The target is an ImmA/IrrE family metallo-endopeptidase from Halomonas.

Target sequence: MSCRKLTTKVTPQSRESIQCEAQSFRDTLELSAPKVPIVHIYEVLQHVAEDELDLEVLEDDELPDEEAKTFPDTRLVQVRQSVYDAAFDGHARSRFTLAHELGHYFMHRDQPASFSRATNFPIFCDSEWQADRFASELLIDRRLFDSSWSVEQIMETFGVSRKAAKIALDDKLDEEKKKGHS

Starting minibinder sequence: RSRQSYFISEETEEKIRKAVKELFSALREHREEGGSLLLSELEPSPSSERILSAASSIVQLFAKEMPGLSDSEKDSLFKIIYHLAVISEQRR

Predicted starting complex, target first:
């Protein structure tokens, strides 16, 4: 079972702000299919982007406490070889791990130094919550489905786990209820 | 400890670096000529042909080393390369 990572305080972001960032990234890339090619994005970010991502694919025993981690200020992502290979092979959990780290990569640079010592903070200042929200919104584009979809349709369409698909469907149901329109 | 590309051989990485330099050079030329860098608005010209050729070359270099890319996946890779390069060029 996955170990929960240590979270840190970061500048606040709402669910809606993170959703917009993820959707903007998808729109910028003009992807041909709903399933995000997360490994291809990692490979291209290493060679083409202005702020080139530094990726270290480490043997699993070189990263024993977590599947991956990001050092945003140096643009470094470290990931277990088994996780990177599984993500390349299309495995939903590993694809989510890579999308989560990409959230840290995009959103968590240049944080105030005092935040590293903070021990209590709201969820919208929680780095792990923000990265999870980014990964979900990036991999599951809520604009491409509606509440009539099954969890299985979401899983297959976006290449995500049942847990991630159910959370996204519940969020979509809540969004549709708030609009007061059926 | 040295940085090592996981999928891409050192030889292919060097070719990618050269093609990326060409891509940025072509993007800069096209922008300086007053051309739009939006893919949907890319008008035919010598500089836009250089852009598309360089981006396609990069796709082929990745495809050489990453197994099993379908035509759909190569098209996605092209768009990812193009749009990330444009973002980088526009920040200059």
């Amino acid at each position: 079972m996955s170990c929960r990572k240590l979270t840190t305080k970061v500048t606040p972001q709402s669910r809606e702000s993170i959703q917009c960032e993820a959707q903007s990234f998808r729109d910028t890339l003009e992807l041909s299919a709903p399933k995000v090619p997360i490994v291809h994005i990692y490979e291209v970010l290493q060679h083409v982007a202005e702020d080139e991502l530094d990726l270290e694919v480490l043997e699993d025993d070189e990263l024993p406490d977590e599947e991956a981690k990001t050092f945003p200020d140096t643009r470094l992502v470290q990931v277990r070889q088994s996780v990177y290979d599984a993500a390349f092979d299309g495995h939903a959990r590993s694809r989510f791990t890579l999308a989560h780290e990409l959230g840290h990569y995009f959103m968590h640079r240049d944080q105030p130094a005092s935040f590293s010592r903070a021990t209590n903070f709201p969820i919208f200042c929680d780095s792990e919550w923000q990265a999870d929200r980014f990964a979900s919104e990036l991999l599951i584009d809520r604009r491409l489905f509606d509440s009539s979809w099954s969890v299985e349709q979401i899983m297959e369409t976006f290449g995500v786990s049942r847990k991630a698909a159910k959370i996204a469907l519940d969020d979509k149901l809540d969004e549709e209820k708030k609009k007061g329109h059926s | 400890r040295s940085r090592q590309s996981y999928f891409i051989s050192e030889e292919t990485e060097e070719k990618i670096r050269k093609a990326v330099k060409e891509l940025f050079s072509a993007l800069r030329e096209h922008r300086e000529e007053g051309g739009s860098l939006l893919l949907s608005e890319l008008e035919p010209s010598p500089s836009s042909e250089r852009i598309l050729s360089a981006a396609s070359s990069i796709v082929q270099l990745f495809a050489k080393e990453m197994p099993g890319l379908s035509d759909s996946e190569k098209d996605s890779l092209f768009k990812i390369i193009y749009h990330l390069a444009v973002i980088s060029e526009q920040r200059r």

Every structure and outcome here is a computed view of the interface, not a laboratory result.

Our calculations indicate that R3→K, Y6→R and H83→N together are neutral toward complex formation. In the binder's opening loop, R6 trades tyrosine's hydrogen bond to target D85 for a salt bridge, while position 3 remains free. In helix 3, N83 leaves target L29 and E30 but hydrogen-bonds to the T28 backbone. The starting design remains the template, the design on which further mutations are made.

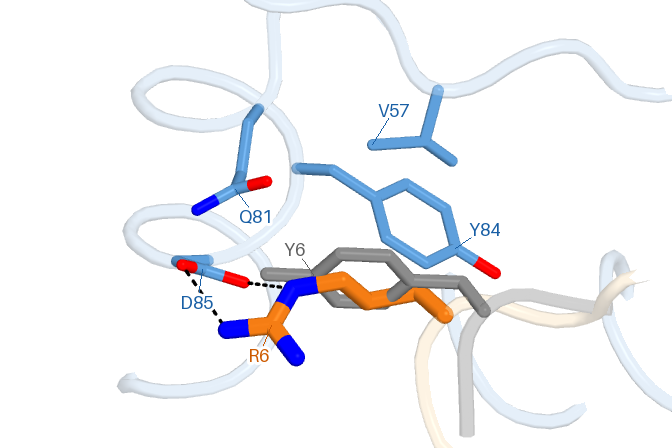
Y6→R beside target V57, Q81, Y84 and D85, with the old side chain gray, the new one orange and target residues blue. The close-ups each come from a single predicted structure, whose polar contacts are dashed; only those that persist from model to model count as bonds in the text.

The E13→W, F62→L, L84→Y variant sharply reduces predicted binding. W13 in helix 1 reaches target H47, but L62 in helix 2 gives up phenylalanine's hold on target E43 and H47. The binder's Y84, in helix 3, shifts from target L29 and V44 toward F25, T28 and A49, suggesting that the ring fits poorly where leucine sat.

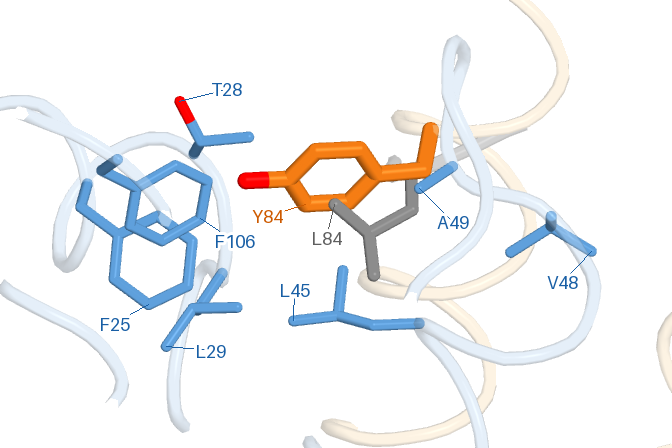
L84→Y among target F25, T28, L29, L45 and A49.

With F7→Y, H83→P and S88→F introduced, modelled affinity falls steeply. No reliable complex emerges, so the new contacts are unknown. Proline may distort helix 3, and phenylalanine lacks the hydroxyl of S88, which hydrogen-bonded to the target's E50 backbone.

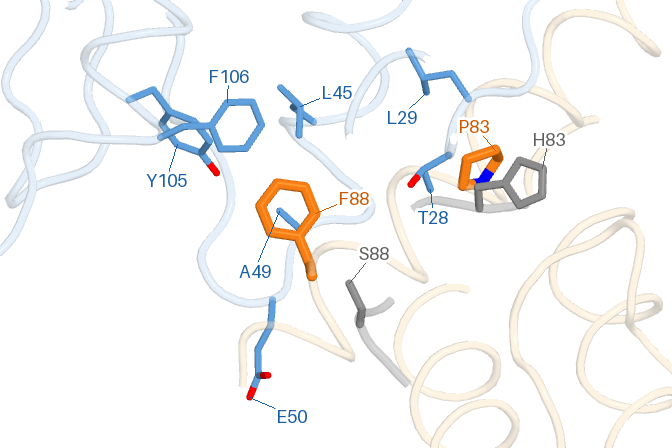
S88→F and H83→P near target T28, L29, A49 and E50.

When V20→A, F62→L and I81→R enter the binder, predicted affinity drops greatly, and the binder's placement is again uncertain. The original residues, one from each helix, cover target V48, E43 and H47, and V44, respectively. Shrinking two and charging the third plausibly undermines a largely nonpolar contact.

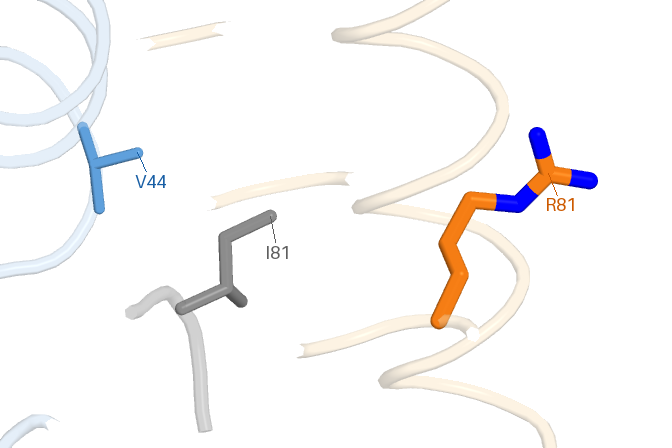
I81→R beside target V44, with the variant laid onto the earlier design's pose.

Calculations indicate that S2→R with R3→K is neutral toward complex formation. Neither position, at the binder's N-terminus, holds a steady target contact before or after, which may explain the indifference.

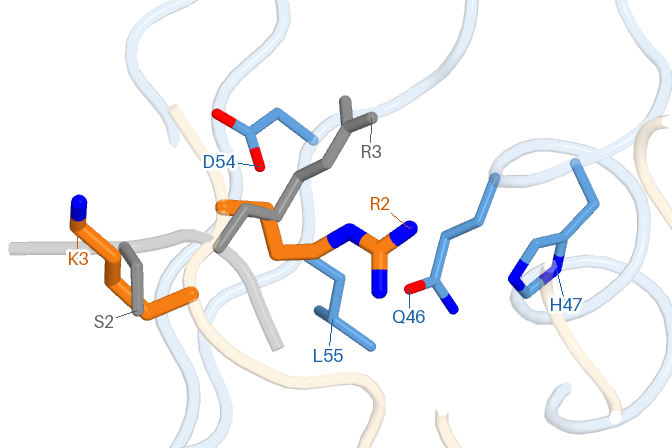
S2→R and R3→K with target Q46, H47, D54 and L55.

The F7→V, I8→L variant greatly reduces computed binding. The binder's F7 lay against target E43, Y84 and F88, whereas valine engages none of them; L8 stays as peripheral as isoleucine. Neighboring Y6 also loses target V57, Q81 and its bond to D85. New polar contacts from helix 3 do not compensate, suggesting that the ring anchors the opening loop.

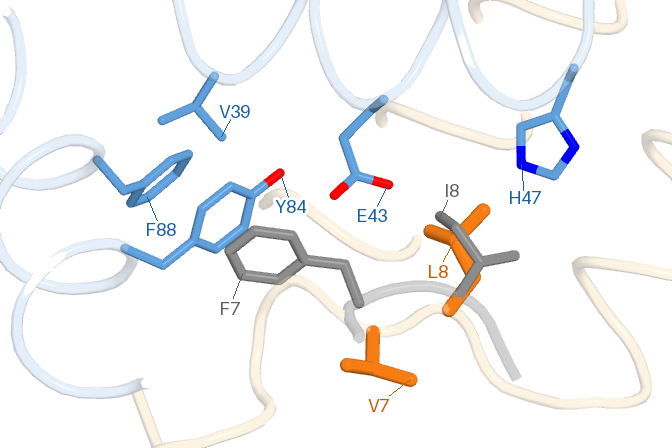
F7→V and I8→L near target E43, H47, Y84 and F88.

With Y6→R, F62→Q and H83→R introduced, predicted affinity falls far below the template's. R6 and R83 form salt bridges with target D85 and E30, but Q62 only grazes the surface that phenylalanine covered, and the binder's F7 loses target E43. Since Y6→R was tolerated in the first trial, suspicion falls on the other mutations.

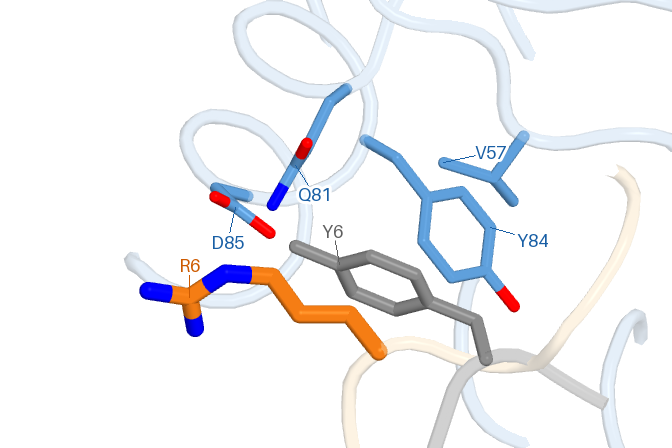
Y6→R with target V57, Q81, Y84 and D85.

Putting R1→I, I80→N and I81→V into the binder lowers modelled affinity markedly. Position 1 remains free, and V81 still meets target V44. In helix 3, I80 nestled among target L29, L31, I41 and V44, but asparagine retains only L29. A polar amide in this hydrophobic patch is the likeliest cost.

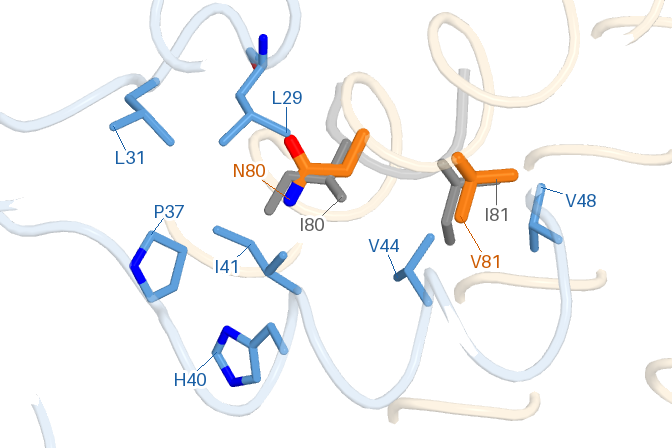
I80→N and I81→V with target L29, L31, I41 and V44.

Our calculations indicate that S5→H with H83→V strongly disfavors complex formation. Loop position 5 remains marginal, while V83 keeps target T28 and loses L29 and E30. The tolerated N83 lost those too, so the loss alone is an insufficient explanation. Valine cannot make asparagine's hydrogen bond and suits helices poorly, but H5 may also contribute.

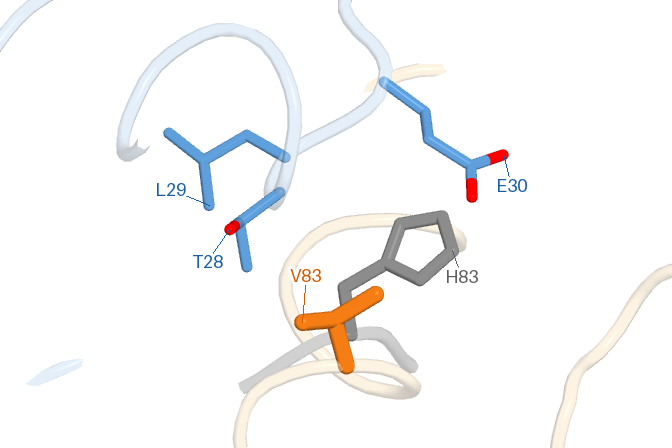
H83→V beside target T28, L29 and E30.

The F7→L, L69→N, I80→K variant severely reduces predicted binding, and no dependable binding geometry is found. The mutations remove the opening loop's phenylalanine, make polar a loop residue that rested on target H40, and put a charge where I80 met hydrophobic side chains. Any of these could be responsible.

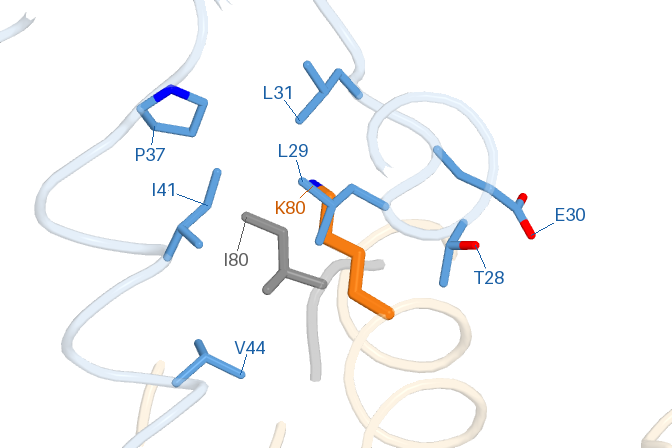
I80→K with target L29, L31, P37, I41 and V44.

With Y6→R, L38→K and S76→T introduced, computed affinity rises. R6 keeps tyrosine's contacts with target V57, Q81 and Y84 and pairs with D85, so its long chain and positive tip both appear useful. Loop residue 38 stays off the interface, and T76 in helix 3 brushes target L31 and P37 as well as S32. Y6→R brought no net gain in earlier combinations, so it cannot take sole credit. This variant becomes the template.

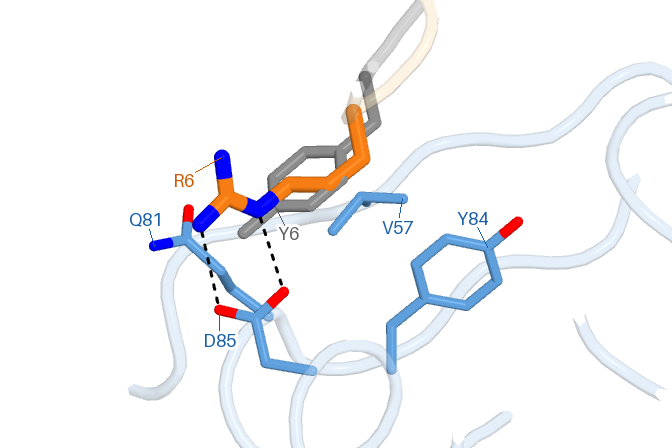
Y6→R against target V57, Q81, Y84 and D85.

When F7→R and T76→I enter this template, predicted affinity falls sharply. I76 settles against target P37, but R7 loses target Y84 and F88 and scarcely reaches E43. The binder's P67 also leaves target F88. A charge seems a poor substitute for a ring beside these aromatic residues.

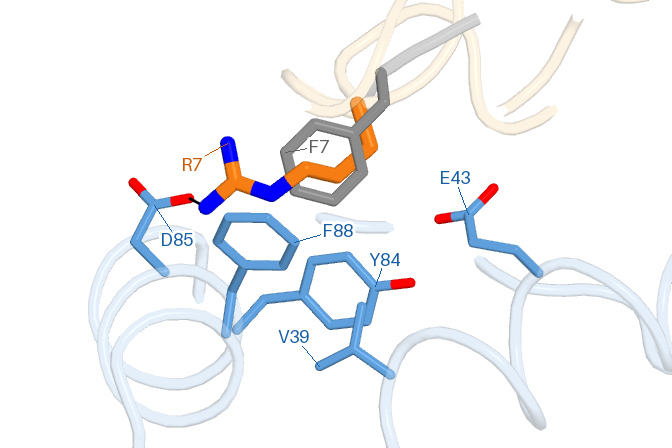
F7→R near target E43, Y84 and F88.

Calculations indicate that L77→A with L84→F strongly disfavors complex formation. Both lie in helix 3. Alanine no longer reaches target H40, and F84 exchanges target V44 for F25, while the binder's I80 and H83 lose target L31 and L29, respectively. As with tyrosine, a ring at 84 may unsettle the helix.

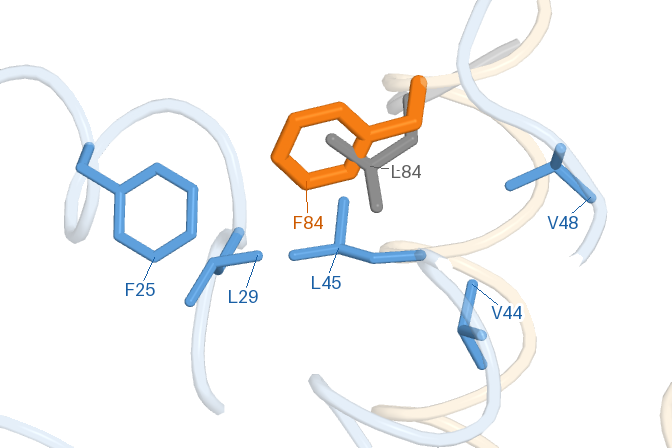
L84→F among target F25, L29, V44 and L45.

The I80→W, A85→I variant greatly reduces modelled binding. W80 spreads across the hydrophobic patch and hydrogen-bonds to the target's L29 backbone, and I85, further along helix 3, closes on target V48. Yet the binder's L77 loses target H40, and R6 loses target V57 and Q81. The added bulk probably shifts the binder, at a cost elsewhere.

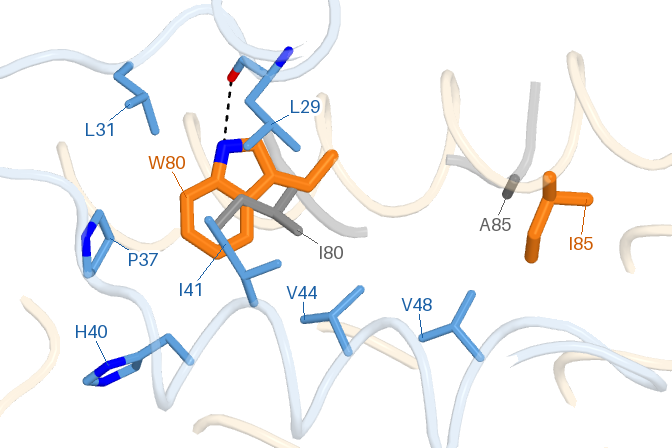
I80→W and A85→I with target L29, L31, H40, V44 and V48.

With F24→H and S88→E introduced, predicted affinity rises. H24 in helix 1 gives up phenylalanine's contact with target V48. E88, late in helix 3, preserves serine's contacts with target A49 and the E50 backbone, despite bringing like charges together. Neither local change explains the gain, which may reflect a wider adjustment. The binder's R17 now pairs with target E52, and R3 and I8 meet target E56 and H47, although M66 and L69 leave target H40. Both mutations pass into the template.

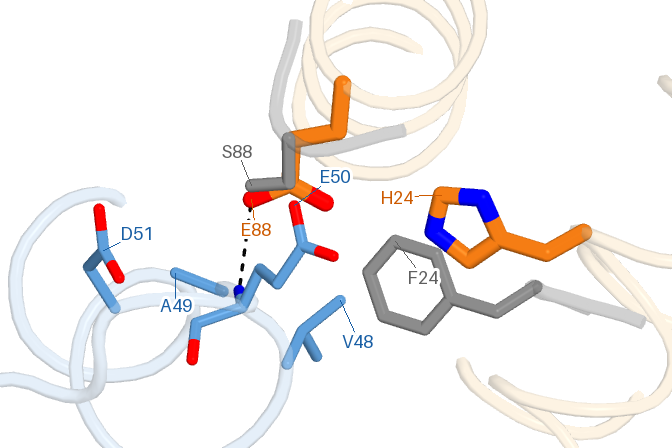
S88→E and F24→H near target V48, A49, E50 and D51.

When R1→K, K79→R and L84→V enter the binder, computed affinity holds. K1 loses arginine's salt bridge to target D54, while R79 in helix 3 gains one to target E30, perhaps an even exchange. V84 keeps target A49 and adds V44, consistent with a preference for aliphatic side chains here. The template is unchanged.

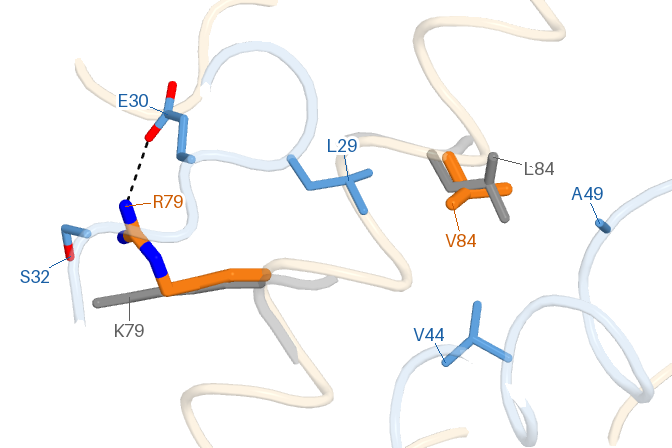
L84→V and K79→R with target L29, E30, V44 and A49.

The best design carries Y6→R, F24→H, L38→K, S76→T and S88→E. It is predicted to bind far better than the starting design, with a confidently modelled interface.

Final sequence: RSRQSRFISEETEEKIRKAVKELHSALREHREEGGSLKLSELEPSPSSERILSAASSIVQLFAKEMPGLSDSEKDTLFKIIYHLAVIEEQRR

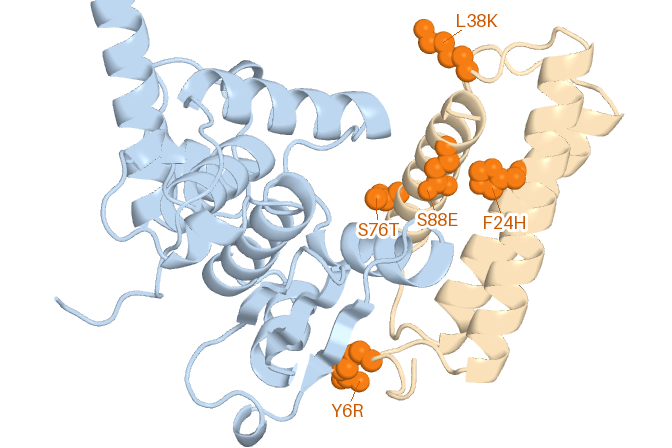
The whole final complex, with the target pale blue, the binder pale orange and side chains that differ from the start as orange spheres.

The predictions favor a binder that covers the target's helical surface with well-fitted nonpolar side chains, although no mutation was tested alone. They favor phenylalanine at binder position 7, against target E43, Y84 and F88, and at 62, against target E43 and H47. Helix 3 fares best with leucine at 77 beside target H40, isoleucine at 80 and 81 around target V44, and leucine or valine at 84. Histidine or asparagine suits position 83, and serine or glutamate at 88 can bond to the target's E50 backbone. Around this core, binder arginines at 1, 3, 6, 17 and 92 pair with target D54, E62, D85, E52 and E50, respectively, though added salt bridges do not rescue variants with disrupted packing. The predictions weigh against replacing F7 or F62, placing polar or oversized residues at 80, introducing a ring at 84, and putting proline into helix 3.